The target is a MoaD/ThiS family protein from Chloroflexota: MASGVAASGDEVCVMLVKVELLGDLGKSTEGGDKKVDIEVDEGITVGEVLERLGVTREQTWNAAMNGNLAYSTDIVTKDATLIVFPPIAGG

The starting antibody Fv, with its heavy chain (HC) and light chain (LC) each numbered sequentially, is: VH: EVQLVQSGAEVKKPGESLNISCKASGYTFTDGEIAWVRQLPGKGLEWMGIIFPSDSDTRYSPSFQGQVTISADKSISTAYLQWRSLKASDSAVYYCARGIGYGDTEDLWGRGTLVTVSS VL: QSVLTQPPSVSGAPGQRVTISCAGSSSNPGALNLVYWYQQLPGTAPKLLIYGNNKRASGVPDRFSGSKSGTSASLAITGLQAEDEADYYCQSFDLLLSFRIVFGTGTKVTVL

Structure prediction before any mutation:
């Protein structure tokens, strides 16, 4: 339950997350911005951050958090930088 | 047919400029990306960089930053790889490619452009 | 710079199983994260075999399979056939500072 438990530890902490969306993923944001700073509560997942930015469940994406591959269910760390990209081959 | 068609082979001298092309057809060019890959004679694949044609966002491998220019012309669905001044060490096959995920589970590659730089 | 290391060559008789390893470095473990595999037949462009570590691209026979464990990935070819003689490359992403794509060093498969 999120009532008294909504606070992580004793209180809900807000953190700033820097997000970069590559390719067509940037068209999903309000205003079309590809680099977005977003304030979020601790405990939020990567997937939840992307949903808030307008990246729909119908879009295929991969994410890196602080340089490491991250999955939708991963918890965003404090002061994280996310790079989100479509299913790109190296060719 | 969905394809990437590359410009023909080039024979050049050191110091000359070159612009090779990769024309996309059969899909919406601005919905994808184009990567450029070098293959030196008898060697492996080297990623050079990528462009997202929708907004021209371009990323380079550190090895190629400042050595080539990657660009795109959306009006003719074409990506480019350009040298201001070729070196003999630029002799290679150059591929353009697009990844999967655009309604396909198969990637696209051009047939490659052979560039020969010799005195 | 990130390097994905592959054996230079592997060989097998028709019908046998061969495996090709692809290893990231301990100094940049993020470089072996989401692994793709390509086949390049002699004189042709590369073709995607495996994406997302273990998913086969369209038209790729199920005798090709990919796997990943920690800092190592593997491509297996079972029921080896003459037409499998080619160069094989792994690919992953270097995501540490910016978005970059990294190819492996390549493996020549010889069918005996």
């Amino acid at each position: 339950m999120a009532s008294g438990v909504a606070a992580s530890g004793d209180e809900v902490c807000v953190m700033l997350v820097k997000v970069e969306l590559l390719g067509d993923l940037g068209k999903s944001t309000e205003g079309g911005d590809k680099k977005v700073d977003i304030e979020v509560d601790e405990g939020i997942t990567v997937g939840e951050v992307l949903e808030r930015l307008g990246v729909t469940r119908e879009q295929t994406w991969n994410a890196a958090m602080n340089g490491n591959l991250a999955y939708s269910t991963d918890i965003v760390t404090k002061d994280a930088t996310l790079i989100v990209f479509p299913p790109i081959a190296g060719g | 047919e969905v394809q990437l068609v590359q410009s023909g082979a080039e024979v050049k001298k050191p110091g000359e400029s070159l612009n090779i092309s990769c024309k996309a057809s059969g899909y919406t060019f601005t919905d994808g990306e184009i990567a450029w890959v070098r293959q030196l004679p008898g060697k492996g694949l080297e990623w050079m960089g990528i462009i997202f044609p929708s907004d021209s966002d371009t990323r380079y491998s550190p090895s190629f930053q400042g050595q080539v220019t990657i660009s795109a012309d959306k009006s003719i669905s074409t990506a480019y790889l350009q040298w201001r001044s070729l070196k003999a060490s630029d002799s290679a096959v150059y591929y353009c490619a697009r990844g999967i995920g655009y309604g396909d589970t198969e990637d696209l590659w051009g047939r490659g452009t052979l560039v020969t730089v010799s005195s | 710079q990130s390097v994905l290391t592959q054996p230079p060559s592997v060989s097998g008789a028709p019908g046998q199983r061969v495996t090709i390893s692809c290893a990231g470095s301990s100094s940049n473990p993020g470089a072996l994260n989401l692994v793709y595999w390509y086949q390049q037949l002699p004189g042709t462009a590369p073709k995607l075999l495996i994406y997302g570590n273990n998913k086969r691209a369209s038209g790729v026979p199920d005798r090709f399979s990919g796997s990943k464990s920690g800092t190592s990935a593997s491509l297996a070819i079972t029921g080896l056939q003459a037409e499998d003689e080619a160069d094989y490359y792994c690919q992953s992403f270097d995501l540490l500072l910016s978005f970059r794509i990294v190819f492996g060093t390549g493996t020549k498969v010889t069918v005996l």

All structures and effects on binding described here are a model's predictions, not laboratory measurements.

What happens with serine in place of HC Ala35, which grazes the target's Gly90 and Gly91, and isoleucine in place of LC Leu96, which grazes its Gly67? The mutant ranks about the same, so the starting design remains the reference, the design on which new replacements are made. HC Ser35 keeps the same faint contacts, and LC Ile96 settles against Gly67 without evident benefit.

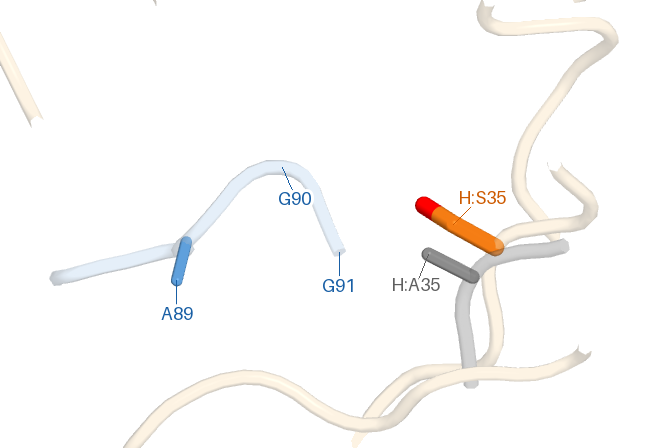
Serine (orange) in place of HC Ala35 (gray), with target Ala89, Gly90 and Gly91 in blue. Throughout, dashed lines are the polar contacts of just the one model drawn; the discussion ignores those that don't recur across predictions.

How about serine in place of LC Gly30, which has no lasting target contact, and glutamate in place of LC Leu96, beside target Gly67? Both are predicted to be tolerated, and the reference stands. LC Ser30 only brushes target Asn68, and LC Glu96 Gly67, so these positions are probably too peripheral to matter much.

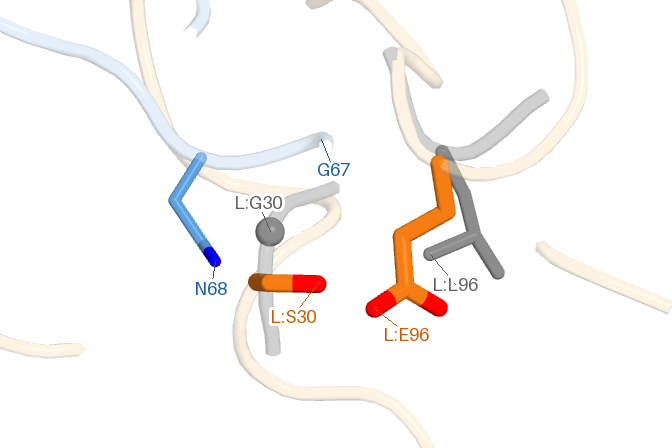
Glutamate in place of LC Leu96 and serine in place of LC Gly30, with target Gly67 and Asn68.

HC Phe52 rests on target Leu22, Gly23 and Ile88, and LC Leu34 on target Asn62. What follows from asparagine in place of the first and phenylalanine in place of the second? Predicted affinity falls sharply, and neither is kept. The model cannot place this mutant reliably. A small polar side chain may leave the hydrophobic patch uncovered, or the new ring may crowd its neighbours.

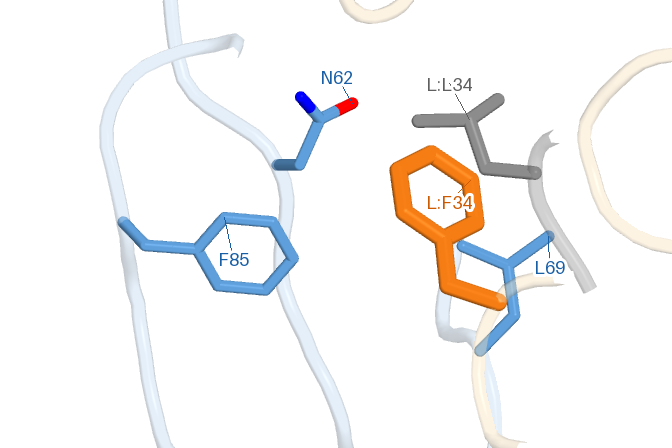
Phenylalanine in place of LC Leu34, with target Asn62, Leu69 and Phe85.

HC Asp57 forms a salt bridge with target Lys34 but lies near the like-charged Glu20, while HC Gly99 skims target Pro87 and Ala89. What does leucine in place of the aspartate do, alongside valine in place of the glycine? The pair is strongly disfavored by the calculation and is dropped. No dependable binding geometry emerges. Losing the salt bridge may cost more than easing the repulsion returns, though the valine could also contribute.

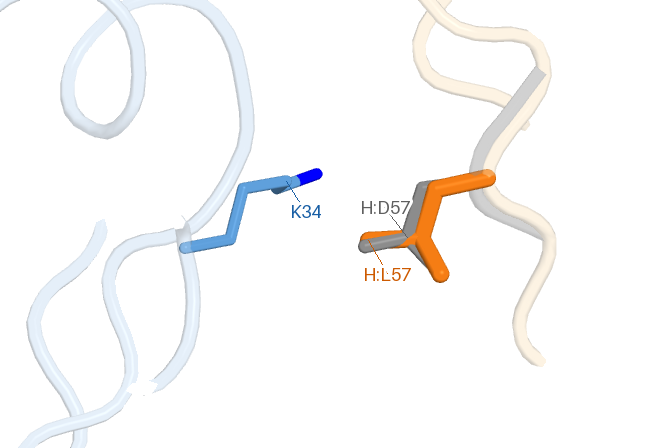
Leucine in place of HC Asp57, laid onto the reference's pose, with target Lys34.

And arginine in place of that same HC Gly99, with phenylalanine in place of LC Leu96, next to target Gly67? Predicted affinity holds level, leaving the reference unchanged. HC Arg99 lies along target Pro87, Ile88 and Ala89, while LC Phe96 hardly reaches Gly67. There seems to be room for a long side chain at HC position 99, but added contact need not bring a gain.

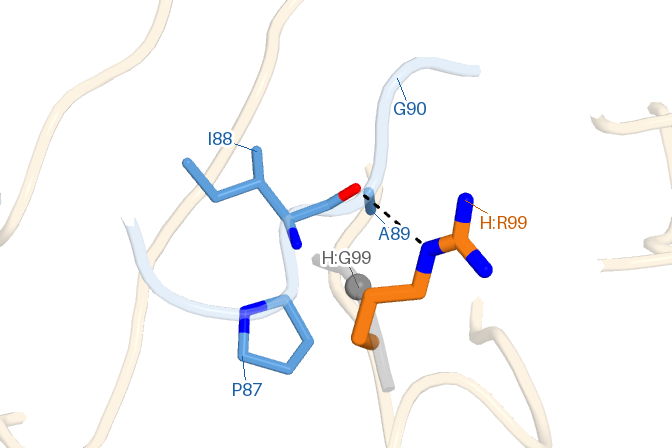
Arginine in place of HC Gly99, with target Pro87 through Gly90.

LC Phe99 covers target Leu22, Phe85 and Ile88; HC Tyr102 grazes target Pro86, and LC Ile101 grazes Ile88 and Gly90. What comes of tryptophan in place of both aromatic residues and leucine in place of LC Ile101? The ranking hardly moves, and the reference stays. LC Trp99 covers the same patch, HC Trp102 reaches target Leu25 and Thr60, and LC Leu101 only brushes Gly90. The patch apparently accepts either ring.

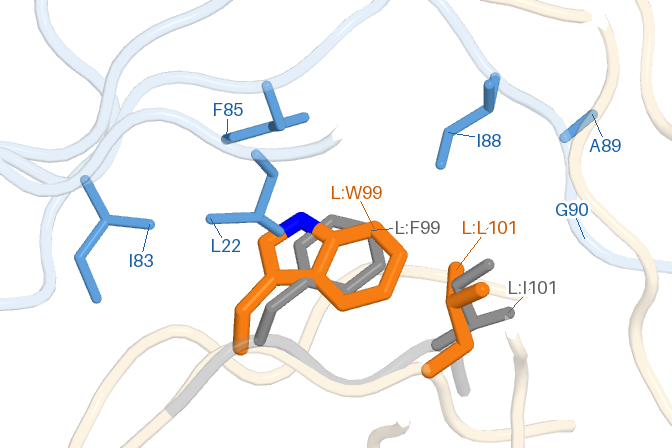
Tryptophan in place of LC Phe99 and leucine in place of LC Ile101, with target Leu22, Phe85, Ile88 and Gly90.

Consider leucine in place of HC Asp31, near the target's like-charged Asp24, tryptophan in place of HC Phe52 on the hydrophobic patch, and glutamine in place of LC Asn33, against target Leu69. Which way does this go? The mutant is predicted to bind about as well and is not adopted. HC Leu31 meets target Asp24 and Lys27, and LC Gln33 hydrogen-bonds to the Leu69 backbone, while HC Trp52 keeps Leu22 and Gly23 but loses Ile88. Gains and losses may cancel.

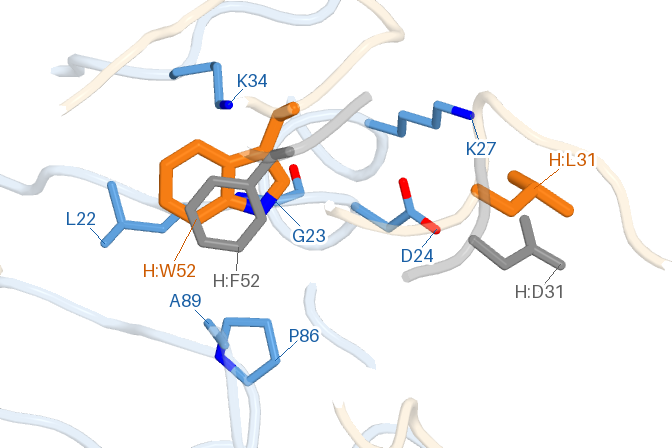
Tryptophan in place of HC Phe52 and leucine in place of HC Asp31, with target Leu22, Gly23, Asp24 and Lys27.

What about arginine in place of both HC Ala97, which touches the target's terminal Gly91, and HC Ile100, which skims its Pro87? This mutant ranks better and becomes the reference. HC Arg97 hydrogen-bonds to the backbone of target Gly90, whereas HC Arg100 makes only glancing contacts. Elsewhere, HC Asp57 gains a hydrogen bond to the backbone of target Gly23. A long hydrogen-bond donor plausibly suits a glycine tail, which offers only backbone, though neither arginine is tested alone.

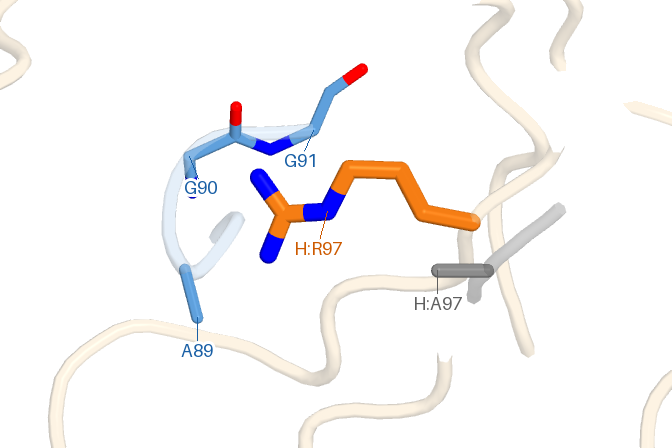
Arginine in place of HC Ala97, with target Ala89, Gly90 and Gly91.

With HC Asp57 now holding target Gly23 and Lys34, how does leucine fare in its place, together with valine in place of LC Phe93, which leans on target Ile88? The combination is predicted to be severely damaging and is discarded. Its placement is too uncertain to read contacts from. Both mutants carrying HC Leu57 fare badly, which points toward the aspartate, although shrinking LC Phe93 may also hurt.

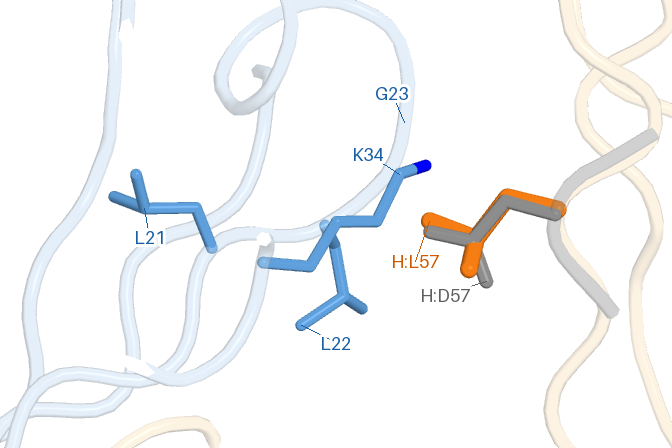
Leucine in place of HC Asp57, laid onto the reference's pose, with target Leu21, Leu22, Gly23 and Lys34.

HC Phe52 now covers target Leu22, Gly23 and Pro86. HC Asp55 touches target Gly23 and Lys27, lies near Asp24 and pairs with Lys34. What if we put asparagine in place of HC Phe52 and serine in place of HC Asp55? The mutant ranks far worse, so the reference holds. The model finds no trustworthy arrangement, perhaps because an aromatic contact and a salt bridge disappear together.

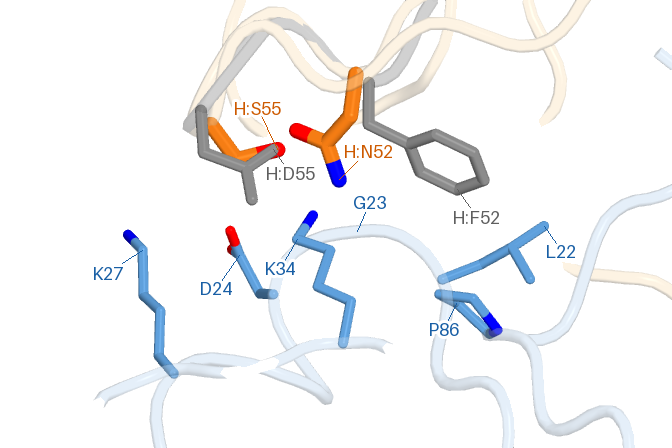
Serine in place of HC Asp55 and asparagine in place of HC Phe52, laid onto the reference's pose, with target Leu22, Gly23, Lys27 and Lys34.

Take tyrosine in place of HC Glu33, against target Ile88, proline in place of HC Thr105, which has no steady partner, and valine in place of LC Ile101, against target Gly90 and Gly91. What would you expect? Predicted affinity rises, and all three enter the reference. HC Tyr33 still meets Ile88 and adds a hydrogen bond to the backbone of target Ala89. LC Val101 keeps Gly91, HC Pro105 stays out of contact, and HC Arg97 loses its bond to Gly90. A ring probably suits the nonpolar Ile88 better than a carboxylate does, but the credit cannot be divided.

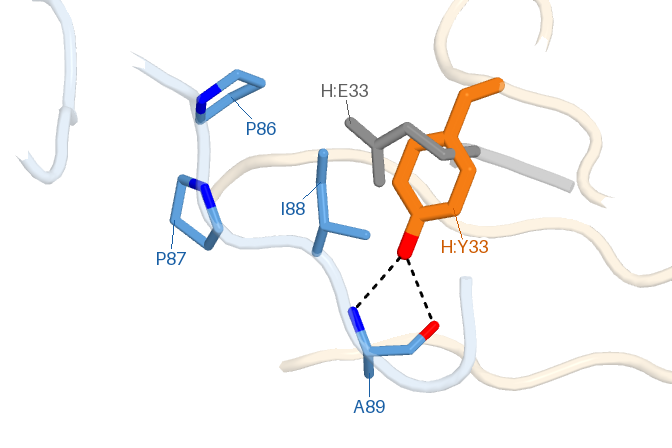
Tyrosine in place of HC Glu33, with target Pro86 through Ala89.

Neither HC Tyr102 nor HC Gly103 now touches the target consistently. What does aspartate in place of each do? The pair is predicted to be advantageous and is carried into the reference. Both aspartates graze target Pro87, and HC Asp103 also grazes Thr60. Such faint contacts do not explain the gain.

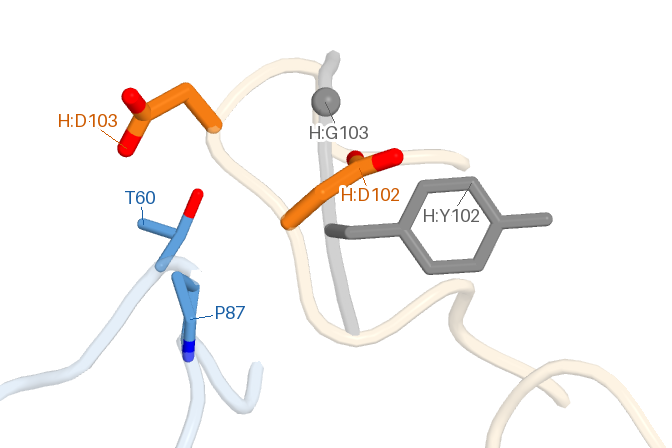
Aspartate in place of HC Gly103 and HC Tyr102, with target Thr60 and Pro87.

HC Asp55 holds target Lys27 and Lys34, HC Asp102 skims target Pro87, and LC Leu95 sits on target Ala64, Gly67 and Phe85. What results from serine, asparagine and isoleucine in their respective places? The mutant is predicted to bind far worse and is set aside. HC Ser55 hydrogen-bonds to target Gly23 and Asp24, but the Lys34 salt bridge is gone, and HC Phe52 shifts from target Leu22 to Ile88. The other replacements largely preserve their contacts, suggesting that new hydrogen bonds do not make up for the lost charge pair.

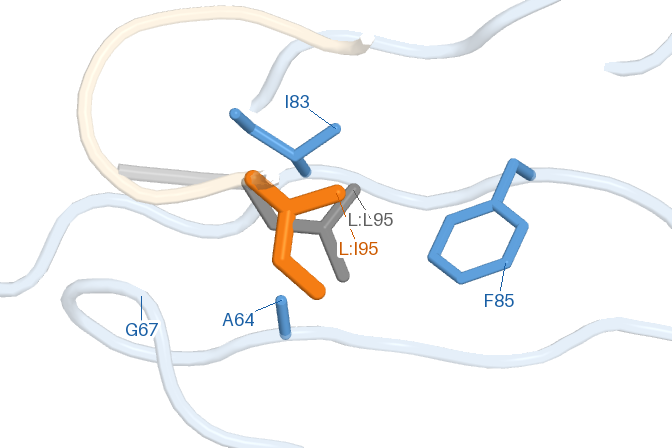
Isoleucine in place of LC Leu95, with target Ala64, Gly67, Ile83 and Phe85.

What of serine in place of HC Asp104, which lacks a steady contact, and valine in place of LC Gly30, now brushing target Gly67 and Asn68? The calculation shows no real preference, and the reference is retained. Neither new residue engages the target, which probably explains the indifference.

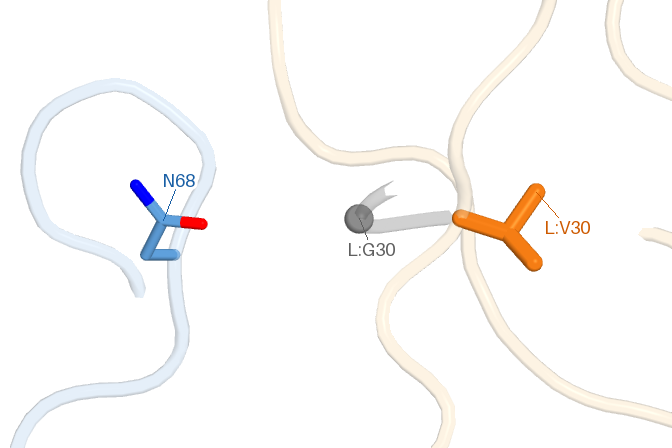
Valine in place of LC Gly30, with target Asn68.

HC Tyr33 contacts target Ile88 and Ala89, HC Asp57 holds target Gly23 and Lys34, and LC Leu34 touches target Asn62, Leu69 and Phe85. How do phenylalanine, glutamate and isoleucine fare in their respective places? This mutant ranks worse and is not kept. HC Phe33 lacks the hydroxyl for bonding to Ala89, HC Glu57 touches Lys34 without a salt bridge, and LC Ile34 loses Phe85. Any of these could account for the decline, conservative as each replacement looks.

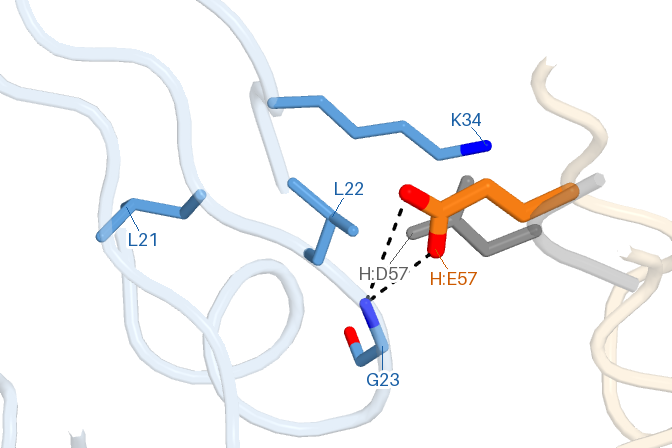
Glutamate in place of HC Asp57, with target Leu21, Leu22, Gly23 and Lys34.

The best design overall carries HC Tyr33, Arg97, Arg100, Asp102, Asp103 and Pro105, plus LC Val101. It ranks far better than the start, with a confidently predicted interface: VH: EVQLVQSGAEVKKPGESLNISCKASGYTFTDGYIAWVRQLPGKGLEWMGIIFPSDSDTRYSPSFQGQVTISADKSISTAYLQWRSLKASDSAVYYCRRGRGDDDPEDLWGRGTLVTVSS VL: QSVLTQPPSVSGAPGQRVTISCAGSSSNPGALNLVYWYQQLPGTAPKLLIYGNNKRASGVPDRFSGSKSGTSASLAITGLQAEDEADYYCQSFDLLLSFRVVFGTGTKVTVL

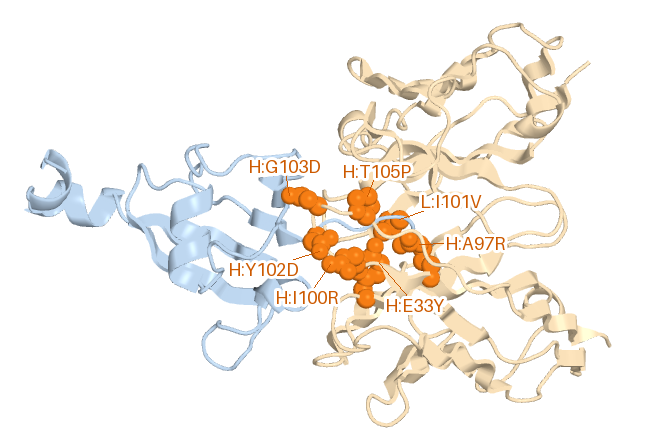
The final complex, with the target pale blue, the binder pale orange and side chains that differ from the start as orange spheres.

So what does this target want? The predictions favor hydrogen-bonding side chains around its tail. HC Tyr33 and Arg97 reach the backbone of target Ala89, LC Tyr38 and Gln91 that of Gly90, and HC Trp47 that of Gly91. They favor aromatic cover over target Leu22, Phe85 and Ile88, supplied by HC Phe52, LC Phe93 and LC Phe99, with nonpolar support from LC Leu34 and Leu95. They also favor matched charges: aspartates at HC positions 55 and 57 face target Lys34, and HC Arg59, never varied here, faces Glu20.

The replacements to avoid, judging from mutants that always combine several, are those that break either Lys34 salt bridge or put a small polar residue at HC position 52. Removing the HC Tyr33 hydroxyl or reshaping LC Leu34 is also suspect, while the replacements tried at LC positions 30 and 96 make little predicted difference.